# Editing an antibody Fv against a surface-exposed lipoprotein

The target is a host cell surface-exposed lipoprotein from the Terrabacteria group.

Target sequence: MRSIVKRDAQYAVDHCGADWYEQAYKCAKGYMEDNSLSRSELIDQLIYEGYSPEQAIYGVDRVFR

Starting VH and VL, each numbered sequentially: VH: QVQLVQSGAEVKKPGSSVKVSCKASGGTISDTAISWVRQAPGQGLEWMGWIYPSVGHVNYAQKFQGRVIITADESSNTAYMELNSLKSEDTAVYYCAKGLTEYIGGRYYLLIPALGIWGQGTMVTVSS VL: DIVLTQTPLSLPVSLGDQASISCRSSQSVQYLRGGLGVHWYLQKPGQSPKLLIYKTSNRYSGVPDRFSGSGSGTDFTLKISRVEAEDLGVYFCSQYDVKSGITFGAGTKLELK

The two are predicted to dock like this:
Amino acid sequence: MRSIVKRDAQYAVDHCGADWYEQAYKCAKGYMEDNSLSRSELIDQLIYEGYSPEQAIYGVDRVFR
Amino acid sequence: QVQLVQSGAEVKKPGSSVKVSCKASGGTISDTAISWVRQAPGQGLEWMGWIYPSVGHVNYAQKFQGRVIITADESSNTAYMELNSLKSEDTAVYYCAKGLTEYIGGRYYLLIPALGIWGQGTMVTVSS
Amino acid sequence: DIVLTQTPLSLPVSLGDQASISCRSSQSVQYLRGGLGVHWYLQKPGQSPKLLIYKTSNRYSGVPDRFSGSGSGTDFTLKISRVEAEDLGVYFCSQYDVKSGITFGAGTKLELK
Repeated sequence: MRSIVKRDAQYAVDHCGADWYEQAYKCAKGYMEDNSLSRSELIDQLIYEGYSPEQAIYGVDRVFR
Repeated sequence: QVQLVQSGAEVKKPGSSVKVSCKASGGTISDTAISWVRQAPGQGLEWMGWIYPSVGHVNYAQKFQGRVIITADESSNTAYMELNSLKSEDTAVYYCAKGLTEYIGGRYYLLIPALGIWGQGTMVTVSS
Repeated sequence: DIVLTQTPLSLPVSLGDQASISCRSSQSVQYLRGGLGVHWYLQKPGQSPKLLIYKTSNRYSGVPDRFSGSGSGTDFTLKISRVEAEDLGVYFCSQYDVKSGITFGAGTKLELK
């Protein structure tokens, strides 16, 4: 089942000290069930969902290593 | 009040390469994606790809994959687009453009793939 | 790829007229979470495009309130309530999709009769 991240949830977690790098990995892992996305496209998708570029790359690269 | 200033017009031979620069002033290139868009004479707009300069991540339109290289140099606040193996149908004005960012409290931000700031364009003419 | 079809391709007007431009996508532009609809640009002769409307209905900074955008799904509209001389030029819609990247409509030329 895919992990879904909301903009308001991202803001709240940032202010509570959550590890958004780990959340990006979980989001990317959820998208792995859809094998139609390349590494580059998956990074773009996570950025589009509100992860920073650094968080998106970390999460996707954990999935694709 | 960010401005994007591009390098000057170029005339190229078929089979050669061109590299167009896009320098920002009044702001950074590193807070959003920088796109390259071209427009052949009398034609519409065609997106070529983008880069997130802070991390060097690129994505290219499928049509240009393998021929285009988009880069950025944060220290000079400049993005670049290189197009290889030029053909006459590559004759166009090439624009760089900066996407929008919405800031939502704290340090959270969201990139909007709408192109808010455009360079003045660089005419590249490919002829024998 | 998502194809955007603009109609009309040419829109002759008199100053003061209302104008309406359509952009229809080949697939819904509310693709995956965070789909943002379409964006609208004006390109005046000899100039770079300028953003007018983003996310379907939001006016970009400095854009007069005579411009408005609406739509959902596959059908989107830009309206100009009272055309002024500075509004003449070619209007483009665009969308973003993770597979297609950014794609543009072919343009609508707003010109005097």

All structures and binding outcomes here are computed predictions, not measurements.

## CDR-H2, CDR-H3 and CDR-L3

VH Tyr52 rests on target Ile47, while VL Lys99 touches target Ser36 and Leu37 and salt-bridges to Glu41. What are VH Tyr52 to Lys and VL Lys99 to Asn likely to do to binding?

They are predicted to diminish it sharply, so the starting design remains the template. No reliable pose emerges; losing the ring, the salt bridge or both may be responsible.

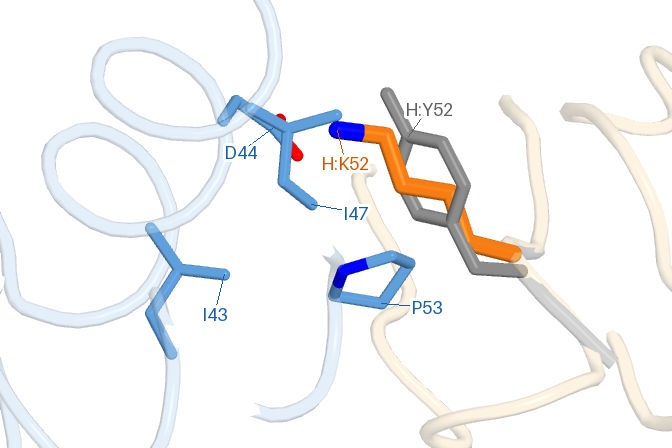
VH Tyr52 to Lys, overlaid on the earlier pose, with the old side chain gray, the new orange, and target Ile43, Asp44, Ile47 and Pro53 blue. Dashes in these pictures mark polar contacts in a single prediction; the text counts only contacts that most of the models share.

VH Leu111 contacts target Ile47, and VL Tyr96 contacts target Tyr48. How would VH Leu111 to Phe and VL Tyr96 to Trp affect complex formation?

It is predicted to be favoured, and both edits enter the template. Phe111 keeps the Ile47 contact, Trp96 spans target Asp44, Gln45 and Tyr48, and VH Asn59 gains a hydrogen bond to target Ser40. The larger side chains probably fill the interface better.

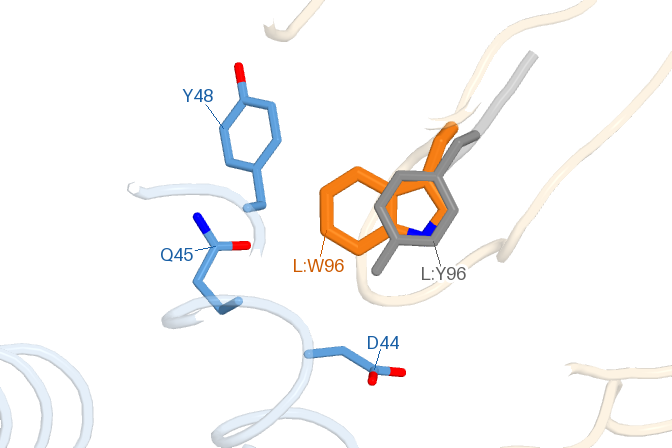
VL Tyr96 to Trp beside target Asp44, Gln45 and Tyr48.

VH Trp50 packs against and hydrogen-bonds to target Asp44, while VH Tyr52 meets target Ile47. Can I order VH Trp50 to Tyr with Tyr52 to Leu without worrying about losing binding?

No, predicted binding drops. Tyr50 keeps the Asp44 bond and Leu52 reaches target Ile47 and Pro53, but VH Asn59 loses its bond to target Ser40. Smaller side chains may support this loop less well.

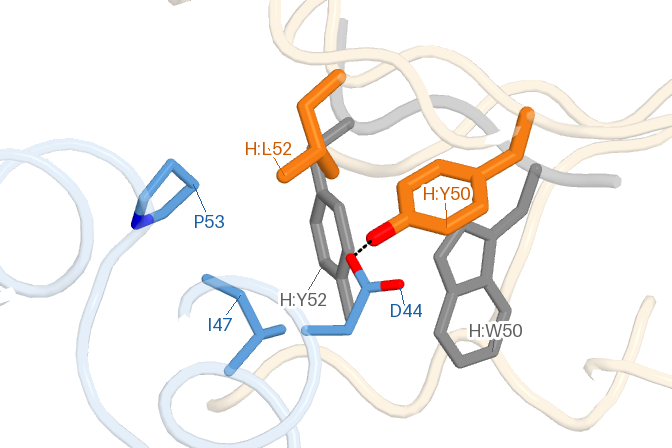
VH Trp50 to Tyr and Tyr52 to Leu near target Asp44, Ile47 and Pro53.

VH Tyr108 lies against target Lys6, Gln10 and Trp20, and VL Val98 against target Glu41 and Gln45. What should VH Tyr108 to Phe and VL Val98 to Asp do to binding?

A large loss is predicted, with no dependable pose. Asp98 may be repelled by target Glu41, though the missing tyrosine hydroxyl could also matter.

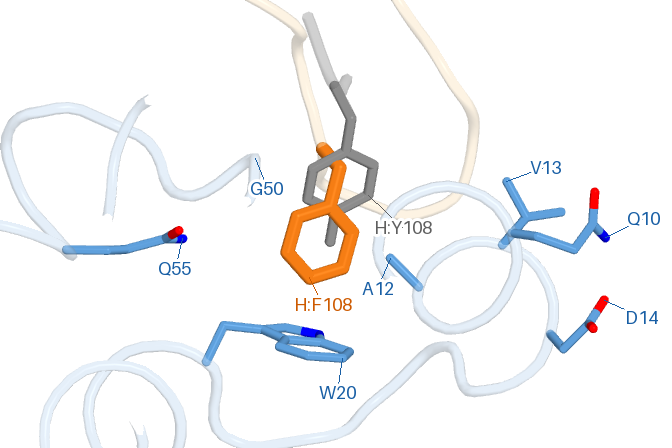
VH Tyr108 to Phe among target residues including Gln10, Asp14 and Trp20.

VH Ser54 grazes target Pro53 and Glu54, and VH Phe111 sits on target Ile47. How would complex formation respond to VH Ser54 to Asp and Phe111 to Arg?

It is predicted to be about the same, and the template stays. Asp54 brushes Pro53, while Arg111 contacts Ile47 and Pro53, its long carbon stem perhaps standing in for the ring.

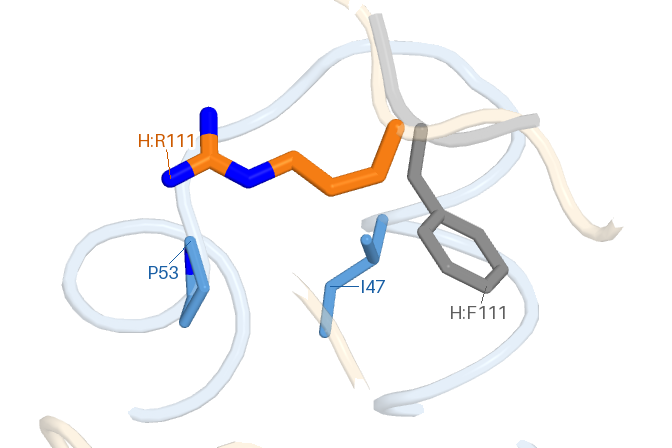
VH Phe111 to Arg beside target Ile47 and Pro53.

VL Trp96 covers target Asp44, Gln45 and Tyr48. Can I order VL Trp96 to Asn and expect to keep binding?

No, modelled binding falls. Asn96 makes no lasting contact, and the pose shifts, gaining some contacts but loosening VH Asn59 from target Ser40 and Asp44. A small amide apparently cannot replace the broad indole ring.

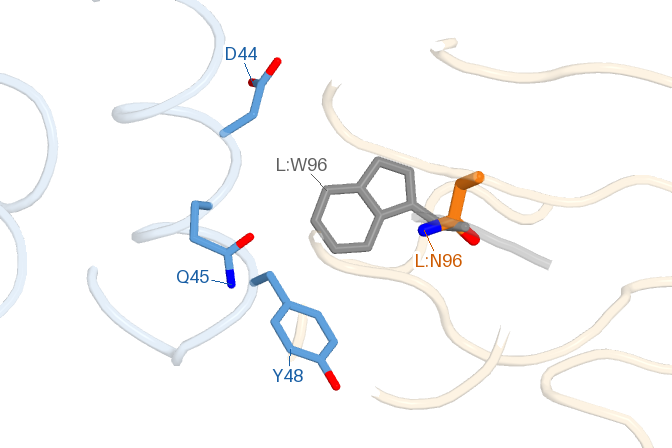
VL Trp96 to Asn beside target Asp44, Gln45 and Tyr48.

VH Tyr52 touches target Ile47, and VL Lys99 engages target Ser36, Leu37 and Glu41. What are VH Tyr52 to Leu and VL Lys99 to Arg likely to do?

They diminish predicted binding. Leu52 adds target Pro53, but Arg99 keeps only Leu37, and VH Asn59 loses its bond to target Ser40. Keeping a charge need not keep a salt bridge, although either edit could explain the decline.

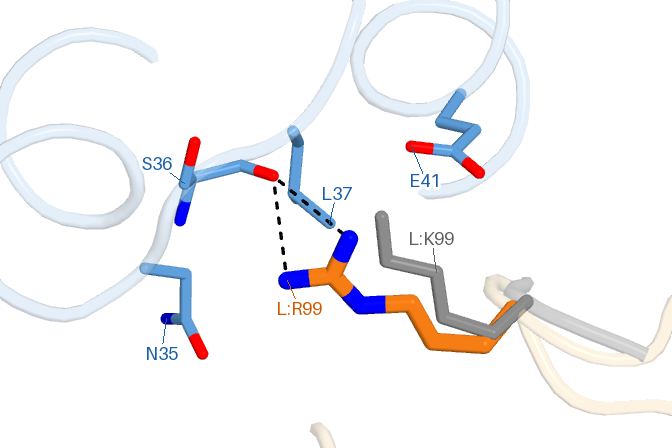
VL Lys99 to Arg near target Asn35, Ser36, Leu37 and Glu41.

VH His57 contacts target Ser40 and Ile43 and hydrogen-bonds to Asp44, beside VH Tyr52 on target Ile47. How would VH Tyr52 to Leu and His57 to Arg affect complex formation?

It is predicted to be strongly disfavoured, and no trustworthy pose results. The other Leu52 variants suffer less, suggesting that arginine fits the compact histidine site poorly.

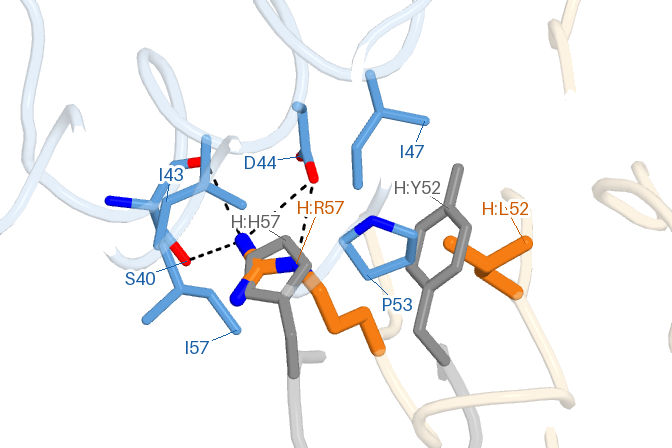
VH His57 to Arg and Tyr52 to Leu near target Ser40, Ile43, Asp44 and Ile47.

VH Phe111 meets target Ile47, and VL Trp96 meets target Asp44, Gln45 and Tyr48. Can I order VH Phe111 to His with VL Trp96 to Tyr without losing binding?

No, binding is expected to drop. His111 only skims Ile47, Tyr96 only skims Asp44, and VH Asn59 loses its bond to target Ser40. The smaller rings probably leave the packing loose.

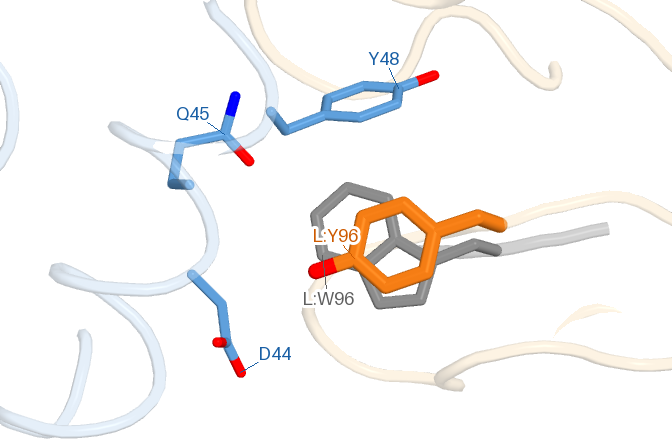
VL Trp96 to Tyr beside target Asp44, Gln45 and Tyr48.

VH Ser54 lightly touches target Pro53 and Glu54. What is VH Ser54 to Pro likely to do to binding?

It is predicted to weaken it. Pro54 has no stable contact and the pose moves: VH Arg107 gains target Trp20, but VH Tyr108 and Leu110 lose target Gln10 and Arg7, respectively. Proline's rigid backbone may distort the loop.

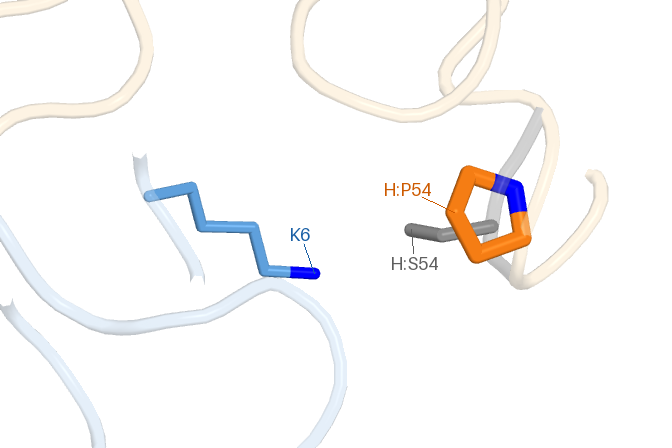
VH Ser54 to Pro with target Lys6, the old binder overlaid on the new pose.

## The CDR1 loops and the target helix bearing Tyr48

Neither VH Ala33 nor VL Arg33 steadily contacts the target in the template. How would VH Ala33 to Ser and VL Arg33 to Lys affect complex formation?

It is predicted to be favoured, and both edits are carried forward. Neither new residue makes a steady contact, though VH Phe111 gains target Pro53. The contacts do not clearly explain the improvement.

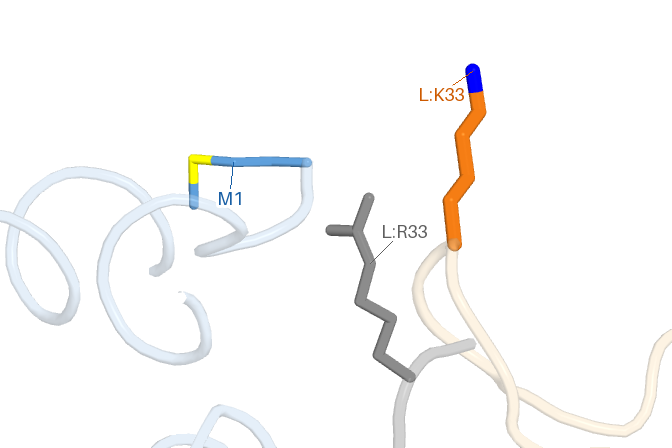
VL Arg33 to Lys with target Met1, the old binder overlaid on the new pose.

VH His57 engages target Ser40, Ile43 and Asp44, and VH Phe111 covers target Ile47 and Pro53. Can I order VH His57 to Ile with Phe111 to Val without risking binding?

No, predicted binding falls steeply, leaving no credible pose. Isoleucine cannot supply histidine's hydrogen bond and valine has less reach than phenylalanine; either could be the cause.

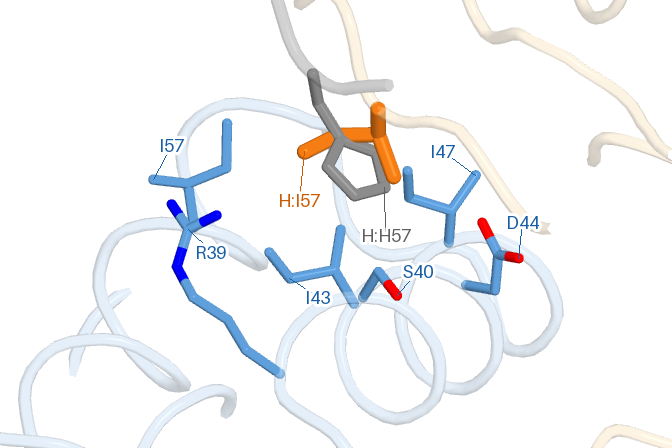
VH His57 to Ile among target residues including Ser40, Ile43 and Asp44.

VL Trp96 now rests on target Asp44 and Tyr48. What should VL Trp96 to Phe do to binding?

It is predicted to reduce it. Phe96 holds Tyr48 but loses Asp44, while VH Tyr108 gains target Asp14. Ring size appears to matter at VL 96, beyond aromatic character.

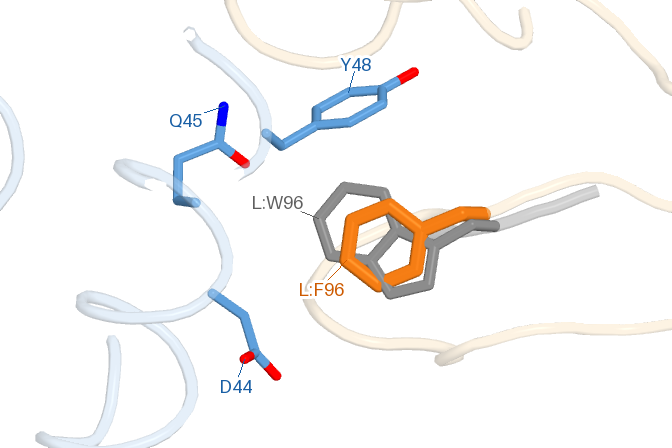
VL Trp96 to Phe beside target Asp44, Gln45 and Tyr48.

VL Gly37, in CDR-L1, has no lasting target contact. How would complex formation respond to VL Gly37 to Glu?

It is predicted to be favoured, and this variant becomes the template. In a shifted pose, Glu37 hydrogen-bonds to target Tyr48, which loses its contacts with VL Gly34 and Leu36, and VL Tyr31 gains target Leu37. The carboxylate may suit Tyr48 better than the loop's backbone does.

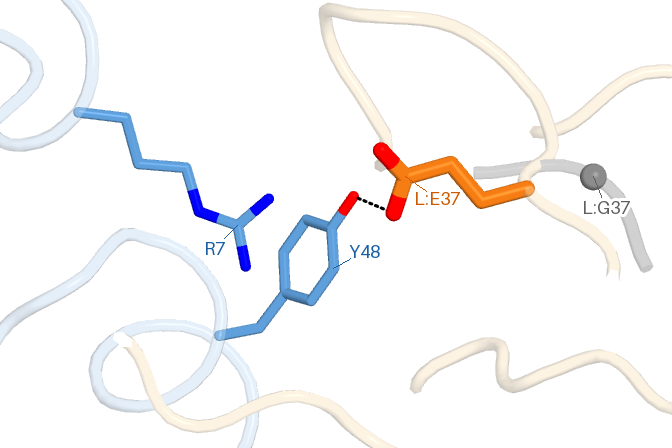
VL Gly37 to Glu near target Arg7 and Tyr48.

## Around target Leu37, Ser40 and Asp44

VH Tyr103 has no steady contact, while VL Lys99 bonds to the backbone of target Ser36 and pairs with Glu41. Can I order VH Tyr103 to Asp with VL Lys99 to Tyr without losing binding?

Yes, predicted binding holds steady, though the template is unchanged. The pose shifts, Asp103 stays unengaged, and VL Tyr31 loses target Leu37. Tyr99 packs there and hydrogen-bonds to target Asn35, perhaps offsetting the lost salt bridge.

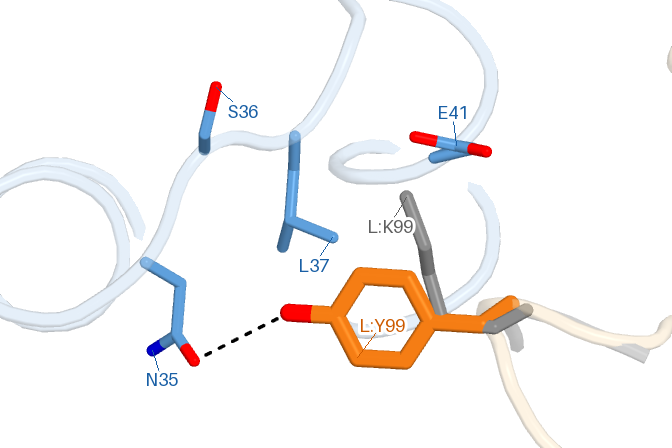
VL Lys99 to Tyr near target Asn35, Ser36, Leu37 and Glu41.

VH Val58 grazes target Ser40, and VL Tyr31 contacts target Tyr31, Ser36, Leu37 and Gln45. What are VH Val58 to Thr and VL Tyr31 to Gly likely to do to binding?

Little change is predicted, and neither edit is kept. Thr58 still grazes Ser40, while Gly31 holds none of the tyrosine's contacts. VL Lys99 picks up target Leu37, which may partly compensate.

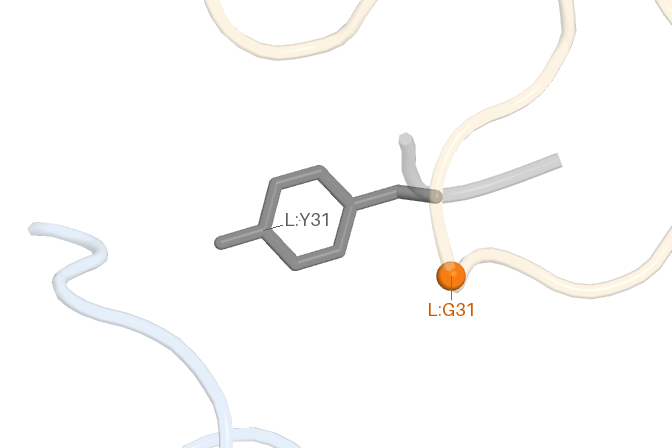
VL Tyr31 to Gly, the old binder overlaid on the new pose, with no target residue close enough to draw.

VH Trp50 packs against and hydrogen-bonds to target Asp44, and VH Leu110 brushes target Gly50. How would VH Trp50 to Phe and Leu110 to Ile affect complex formation?

It is predicted to be disfavoured. Ile110 still brushes Gly50, and Phe50 touches Asp44 without the hydrogen bond. The pose shifts, rearranging contacts at target Ser40. The lost bond may contribute, but the Tyr50 variant keeps it and also suffers, so size may matter too.

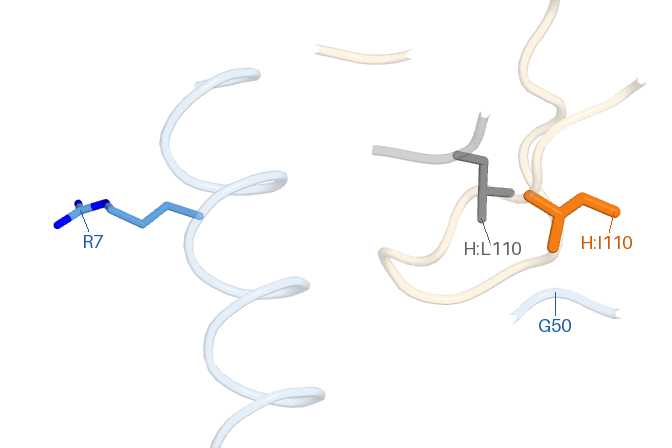
VH Leu110 to Ile near target Arg7 and Gly50.

## The whole interface

The best design carries VH Ala33 to Ser and Leu111 to Phe, plus VL Arg33 to Lys, Gly37 to Glu and Tyr96 to Trp. Its predicted binding is far better than the starting design's, with moderate confidence in the modelled interface.

Final sequence: VH: QVQLVQSGAEVKKPGSSVKVSCKASGGTISDTSISWVRQAPGQGLEWMGWIYPSVGHVNYAQKFQGRVIITADESSNTAYMELNSLKSEDTAVYYCAKGLTEYIGGRYYLFIPALGIWGQGTMVTVSS VL: DIVLTQTPLSLPVSLGDQASISCRSSQSVQYLKGGLEVHWYLQKPGQSPKLLIYKTSNRYSGVPDRFSGSGSGTDFTLKISRVEAEDLGVYFCSQWDVKSGITFGAGTKLELK

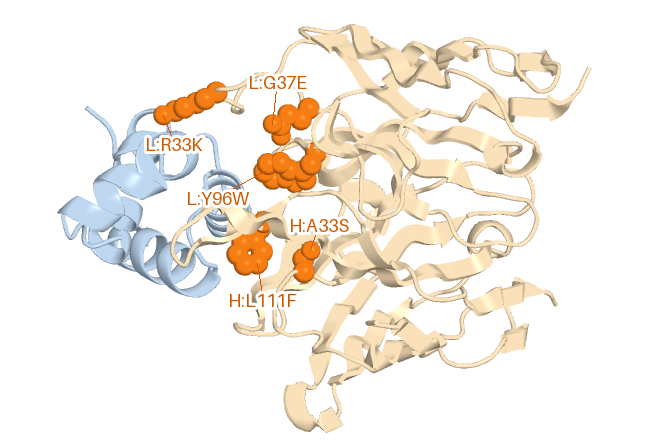
The final complex, with the target pale blue, the binder pale orange and side chains that differ from the start as orange spheres.

The predictions favour broad packing and hydrogen bonds along the target helix from Ser40 to Tyr48. Single edits give the clearest support: Trp at VL 96, against target Asp44 and Tyr48, beats Phe and Asn, and Glu at VL 37, bonding to Tyr48, beats Gly.

Paired edits suggest keeping VH Trp50 and His57, which join VH Asn59 in bonding to target Asp44, along with VH Tyr52 and a large side chain at VH 111 over target Ile47. VL 31 and 99 seem more adaptable when other contacts compensate. The predictions argue against smaller central rings, proline at VH 54 and, less certainly, an acid at VL 98 beside target Glu41.